Side-chain changes in a minibinder against RNA 2',3'-cyclic phosphodiesterase

The target was an RNA 2',3'-cyclic phosphodiesterase from Burkholderiales. Its site centred on a helix face with small hydrophobic residues between charged ones, flanked by loops.

Target sequence: MSAHAPLAPPTQRLFLALWPDDRIRVQIAAHADDWRWPHECARYSPQDWHVTLHFLGNVDADRVPDIATAADLPCPPFELVLDQPQLWPRGLAVLCTTQLPPELRALHARLGQALRGLGLPLETRPYQAHVTLARHAAAASPPAVAAPVVWPVRGFALVASSRDKAQRYRVLRQYGG

Starting binder, 63 residues: MDFEERKKLLESLGFELVSTQVLSDGNRRVRFVFQDKKGDYYLLDVTEKNGKYYARLRKVDLR

Predicted complex (target, then binder):
């Protein structure tokens, strides 16, 4: 009797997100410009801004087609308003919403149900829609009067992340539209 | 130049208005987002303070 341990399968680090176009990016940029950013703040590039729906973590690469299929759910149009700048623990500067749209709550719940049906372990804490603007930002100062970001949402994306700073995110598939 | 006059000036120069946001914190500030014919975005912030108008125009770097 001989056992031969197989090589570990390759993985991809995946998440589902609302992915902005340039009309949304310009609003995020305008909002971020009203912050005071100390030199140590590590600001995200405009091309990396997004609102996470679900973080899937590292998954076996051979599961990606099933995940992409399961995520193919309707996204009826709705408006997301990001109007609440905040400093979160571990030095995160974020822009949140004061009123989560019911349509976004429903989309997040339906996606979560489909992904749990595939056996994926998902976050159980309450969903907080936000854009991360910077890390190492504990000393940053948000504006007293925040310019809101008004985001007409038409769809969402499946995204892979990497350690390559020149291309942190790669959109694998877009849904809705 | 007041808010409307400054907006009209940029429109007369071929910029297309994309959005307008009114912000208030003791002074009235209006932020206009414009797009030029090449597709580049610009922010025009106009602040009214004590009857005087102050403006800042800048191109947005989205790279």
């Amino acid at each position: 009797m001989s056992a031969h341990a197989p090589l570990a399968p390759p993985t991809q680090r995946l998440f589902l997100a609302l992915w902005p176009d340039d009309r949304i990016r310009v609003q995020i940029a305008a909002h971020a410009d009203d912050w005071r950013w100390p030199h140590e703040c590590a600001r995200y590039s405009p091309q990396d801004w997004h609102v996470t729906l679900h973080f899937l973590g590292n998954v076996d690469a051979d599961r990606v087609p099933d995940i992409a299929t399961a995520a193919d759910l309707p996204c009826p149009p709705f408006e997301l308003v990001l109007d609440q700048p905040q400093l979160w623990p571990r030095g995160l500067a974020v822009l949140c919403t004061t009123q989560l749209p019911p349509e976004l709550r429903a989309l997040h719940a339906r996606l979560g149900q489909a992904l749990r049906g595939l056996g994926l372990p998902l976050e159980t804490r309450p969903y907080q829609a936000h854009v991360t603007l910077a890390r190492h930002a504990a000393a940053a100062s948000p504006p007293a009067v925040a310019a809101p970001v008004v985001w007409p949402v038409r769809g969402f994306a499946l995204v892979a992340s990497s350690r390559d700073k020149a291309q942190r995110y790669r959109v694998l598939r877009q849904y809705g539209g | 130049m007041d808010f409307e006059e400054r907006k009209k000036l940029l429109e007369s120069l071929g910029f297309e208005l994309v959005s307008t946001q009114v912000l208030s914190d003791g002074n009235r500030r209006v932020r206009f987002v414009f797009q030029d014919k090449k597709g580049d975005y610009y922010l025009l912030d106009v602040t009214e303070k004590n009857g005087k108008y102050y403006a800042r125009l800048r191109k947005v770097d989205l790279r």

Every structure and outcome here came from computational prediction, and none was confirmed by experiment. The binder laid a four-stranded sheet across the target's V26 and A30, with the target's D22 and R23 toward one end and its D33 and D34 toward the other. Each variant was made from, and compared with, the best design so far, called the reference. Residues belong to the binder unless identified as the target's.

The first variant combined D25E and R31M. D25 had rested against target V145, while R31, on the second strand, had hydrogen-bonded to the backbone of target A30 and paired with target D34. Predicted binding was essentially unchanged, and the reference stood. E25 kept the loop contact and M31 lay against target A30, suggesting that packing could substitute for the arginine's polar bonds.

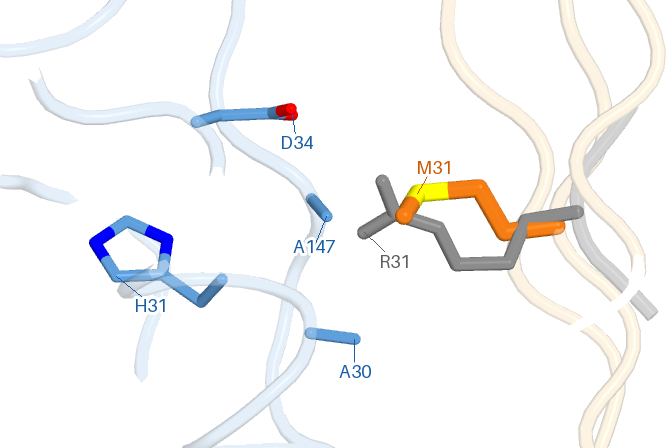
R31M near target A30, H31, D34 and A147, with the old side chain gray, the new one orange and target residues blue. Dashes in these pictures mark polar contacts in a single prediction; the discussion ignores those that don't recur across predictions.

Next came D25H, L62V and R63A. D25 had met target V145, L62 had covered target D22 and R25 with a backbone hydrogen bond to target Q47, and R63 had grazed the target's S45 to Q47. Predicted affinity decreased. H25 found no steady partner, and V62 reached target V26 but lost the hydrogen bond. Either loss may have contributed.

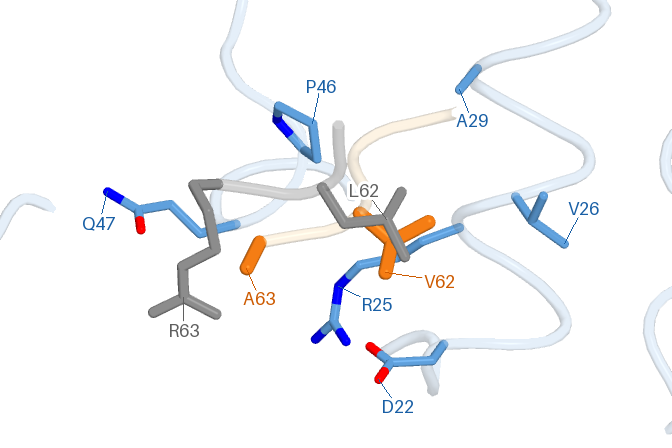
L62V and R63A near target D22, R25, V26, P46 and Q47.

Q21R replaced a first-strand glutamine that had hydrogen-bonded to the backbone of target P148. It was predicted to destabilize the complex severely. No reliable pose emerged, so there were no contacts to explain why.

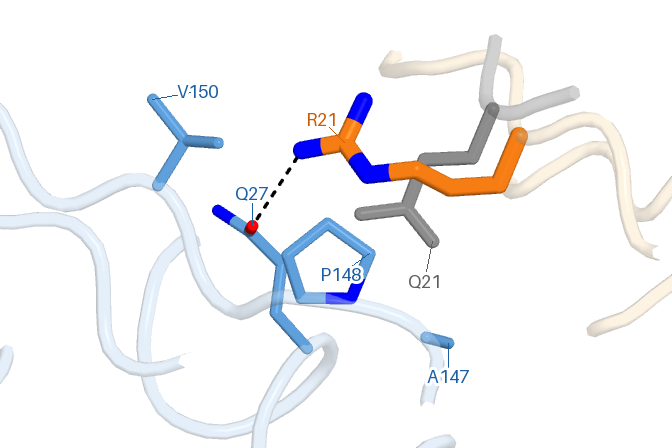
Q21R near target Q27, A147, P148 and V150.

D25E alone lengthened the acidic loop residue beside target V145. The change was predicted to be tolerated, without benefit. E25 made no lasting contact, so that interaction probably contributed little.

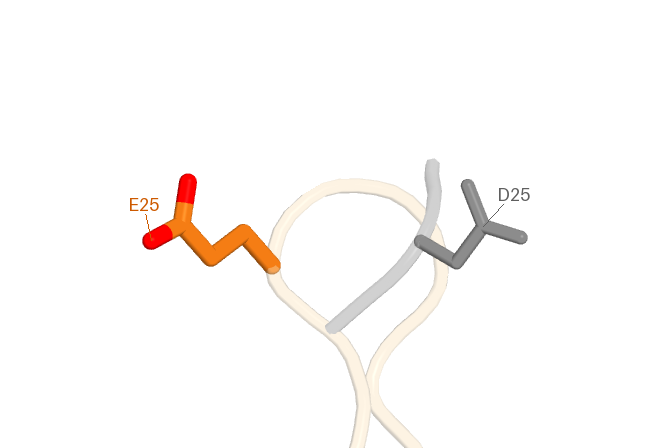
D25E, with the old binder superimposed on the new pose.

L23E, Y41I and L43V altered residues that had touched, respectively, target A147, the target's D22, R23 and V26, and target A30. Predicted binding was reduced. E23 only brushed target V145, I41 retained just target V26, and V43 stayed on target A30. The binder shifted, and R29 lost its salt bridge to target D34. The smaller third-strand side chains may have fitted the helix less well, although the added charge could also have mattered.

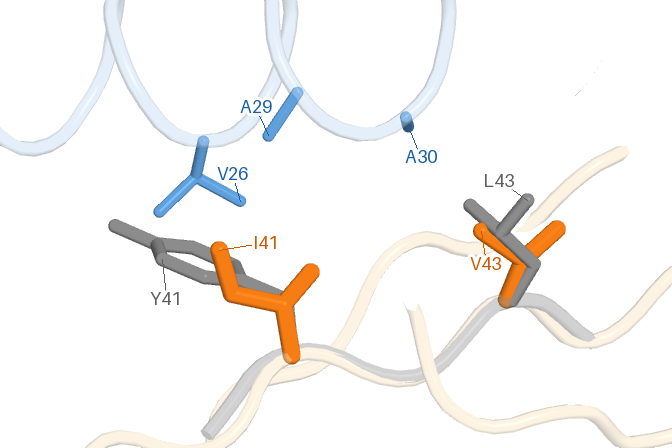
Y41I and L43V near target V26, A29 and A30, with the old binder superimposed on the new pose.

Y41W enlarged the ring lying over target D22, R23 and V26. Predicted affinity stayed about level, so the tyrosine remained. Tryptophan covered the same residues, and L62 picked up target V26 and P46. The patch apparently accepted more than one kind of aromatic ring.

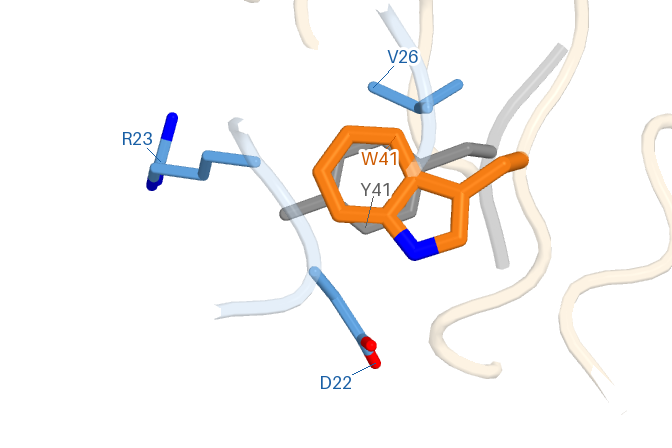
Y41W near target D22, R23 and V26.

Another variant joined L23V, R31A and R58L. L23 had leaned on target A147, while R31 and R58 had formed salt bridges with target D34 and D33, respectively. The set was predicted to be highly damaging. The binder could not be placed with confidence, plausibly because it had lost two positive charges facing that acidic pair.

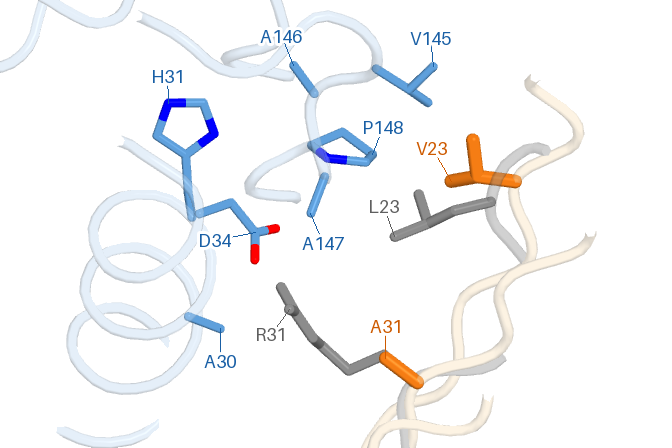
R31A and L23V near target A30, D34 and A147, with the variant superimposed on the earlier pose.

Q21R was then paired with L43F. Q21 had bonded to the backbone of target P148, and L43 had sat on target A30. Predicted binding improved, and this variant became the reference. F43 spread over target A29 and A30, while R21 paired with target D34, bonded to the backbone of target V145 and lay along target A147. R31 now engaged target D33, and L23 and D25 lost their loop contacts. Since Q21R alone had fared badly, the phenylalanine probably seated the sheet in a way that suited the arginine. L43F was not tested by itself.

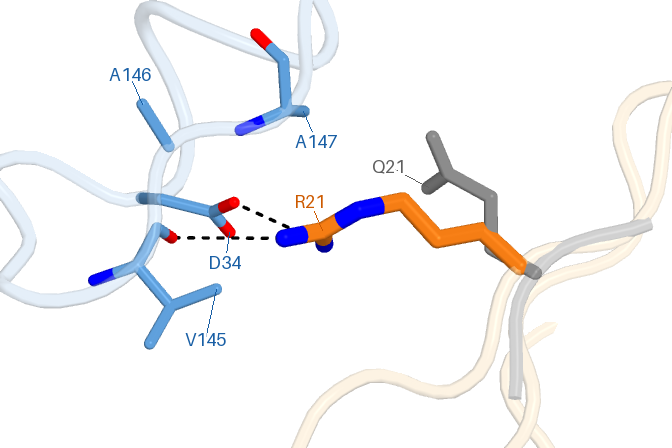
Q21R near target D34, V145, A146 and A147, with the old binder superimposed on the new pose.

R21M and Y41A replaced that arginine, which spanned target D34 and the nearby loop, and the ring on target D22 and V26. Predicted affinity decreased sharply. M21 touched target A30, D34 and A147 without the polar bonds, A41 reached only target V26, and L62 let go of target D22. Both ends of the interface had probably suffered.

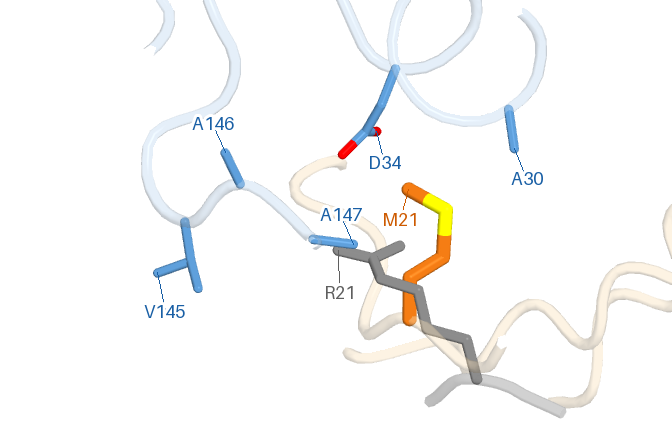
R21M near target A30, D34, V145 and A147.

V60E and R63T changed tail residues that had only skimmed target A29 and the target's S45 to Q47, respectively. The pair was predicted to destabilize the complex. The binder took a different pose, in which neither new residue held a contact. A carboxylate may have been unwelcome beside the hydrophobic helix face, though its effect could not be separated from that of R63T.

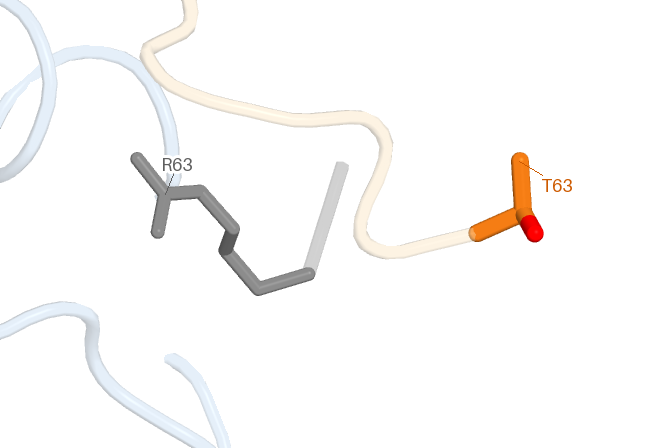
R63T, with the old binder superimposed on the new pose.

R21Y, D61V and R63N followed. R21 had linked target D34 with the backbone of target V145, while D61 and R63 had made glancing contact around target P46. Predicted binding was greatly reduced. Y21 lay against target A30, A147 and P148, and V61 and N63 stayed peripheral. As with methionine, packing at position 21 may not have made up for arginine's charge and hydrogen bonding.

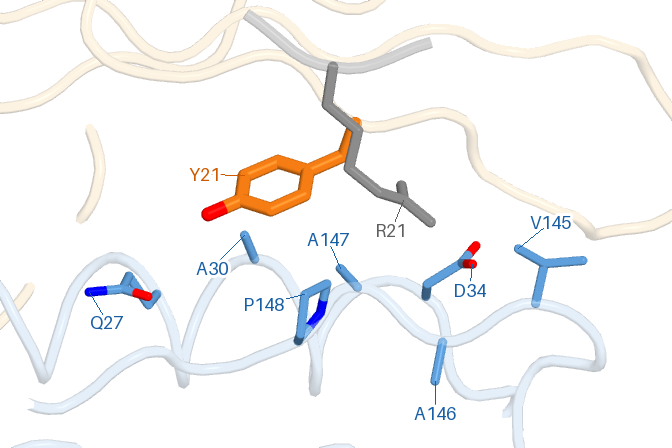
R21Y near target A30, D34, A147 and P148.

R58K and R63S exchanged the fourth-strand arginine paired with target D33 and the terminal one grazing the target's S45 to Q47. Together they were predicted to be damaging. Yet K58 kept the salt bridge, and the backbones of S63 and L62 gained hydrogen bonds to target S45 and Q47, respectively. The contacts did not explain the decline.

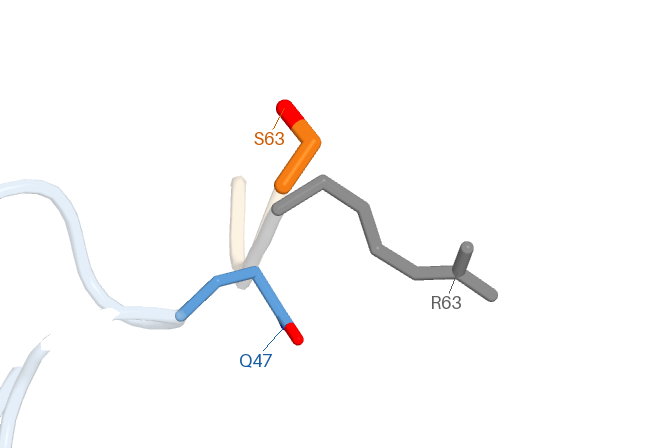
R63S near target Q47.

The next variant carried E11L, R31K and Q35L. Neither E11, on the binder's helix, nor Q35 had a steady partner, whereas R31 had paired with target D33. Predicted affinity increased, and all three changes entered the reference. K31 rested on target A30 and bridged both target D33 and D34. L35 brushed target R23, which gained a salt bridge from E16, while L11 stayed out of contact. R21 added packing against target A30 and a bond to the backbone of target A147. Better charge pairing was a plausible cause, but no single change could be credited.

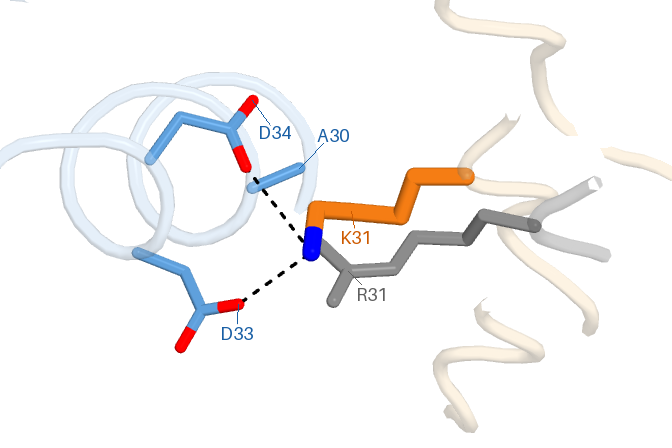
R31K near target A30, D33 and D34.

E16M, F43Y and R58Y altered the partners of target R23, of the target's A29, A30 and D33, and of target D33, respectively. The combination was predicted to destabilize the complex strongly. In a shifted pose, M16 met target Q27, Y43 hydrogen-bonded to the backbone of target V26, Y58 had no steady partner, and R21 left target A30 and A147. Losing salt bridges at both ends probably hurt, and the hydroxyl at position 43 may have displaced the sheet.

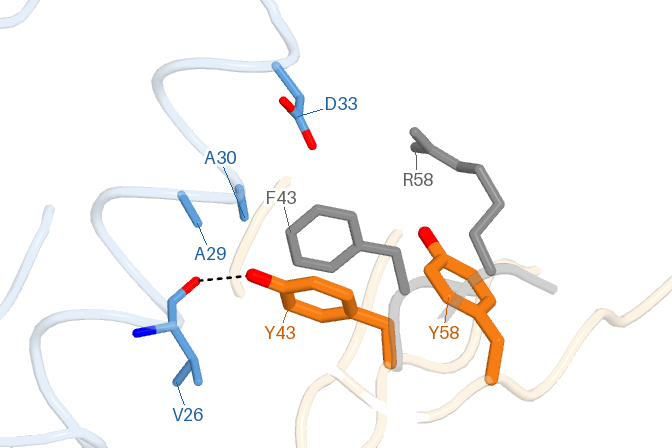
F43Y and R58Y near target V26, A29, A30 and D33.

Y41F removed the hydroxyl from the ring covering target D22, R23 and V26. This single change was predicted to be advantageous and was carried forward. F41 kept the same partners, while S19 gained target Q27 and L62 gained target P46. The ring seemed to do the useful work, perhaps settling more easily without a polar group to accommodate.

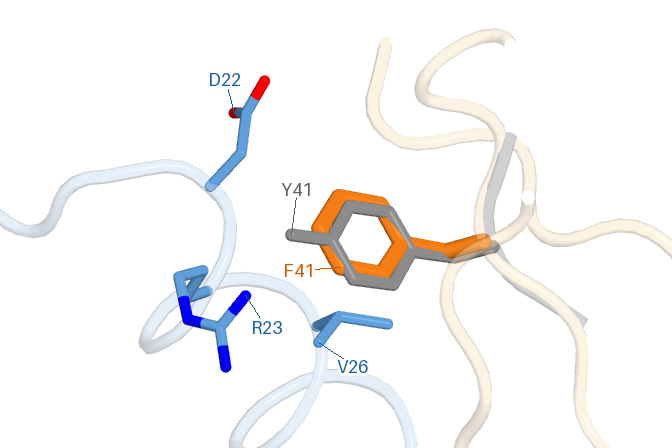
Y41F near target D22, R23 and V26.

D25T and R58K changed a residue in faint contact with target V145 and the arginine paired with target D33. Predicted binding was about unchanged, and the reference was retained. T25 remained marginal and K58 preserved the salt bridge. K31 gained a bond to the backbone of target A30, while the newly gained S19 and L62 contacts disappeared. Lysine thus seemed acceptable at position 58 here, hinting that the earlier decline involved R63S or the different background.

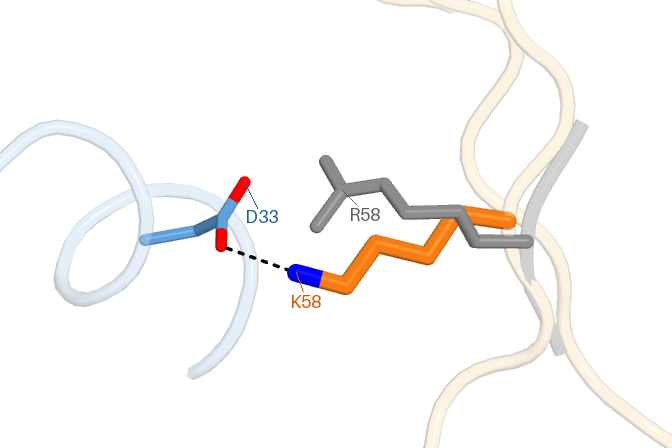
R58K near target D33.

The best design was therefore the Y41F variant, which carried E11L, Q21R, R31K, Q35L, Y41F and L43F. Its predicted binding was greatly improved over the start, and its interface was modelled with confidence.

Final sequence: MDFEERKKLLLSLGFELVSTRVLSDGNRRVKFVFLDKKGDFYFLDVTEKNGKYYARLRKVDLR

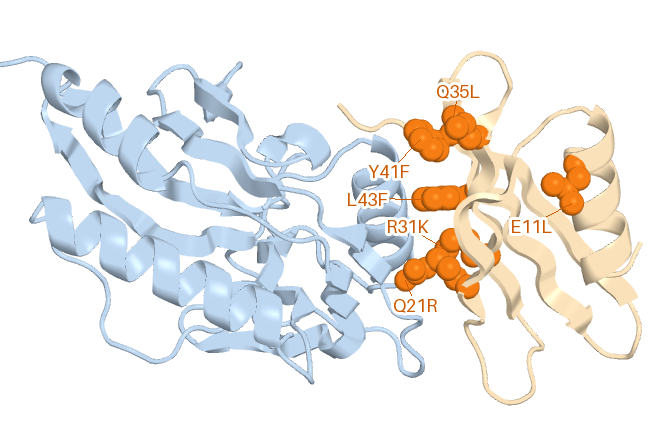
The final complex, with the target pale blue, the binder pale orange and side chains that differ from the start as orange spheres.

Overall, the predictions favored a hydrophobic centre with matched charges around it. Phenylalanine was the best residue tried at position 41, over target D22, R23 and V26, and F43 covered target A29 and A30, whose small side chains left room for a ring. V33, V60 and L62 completed the packing around target V26. Positive side chains at 31 and 58 faced the target's D33 and D34 pair, although methionine at 31 was tolerated early on, and E16 met target R23. Arginine at 21, hydrogen-bonded in the final model to the backbone of target A147 and P148, was favored only alongside F43. Position 25 appeared to matter little.

The predictions disfavored variants with a smaller, nonaromatic residue at 41, an uncharged one at 58, an acid at 60, or methionine or tyrosine in place of R21. Every variant replacing R63 also fared worse, despite that residue's slight contacts. These changes always came in combination with others, so each was a reason for caution rather than an isolated cause.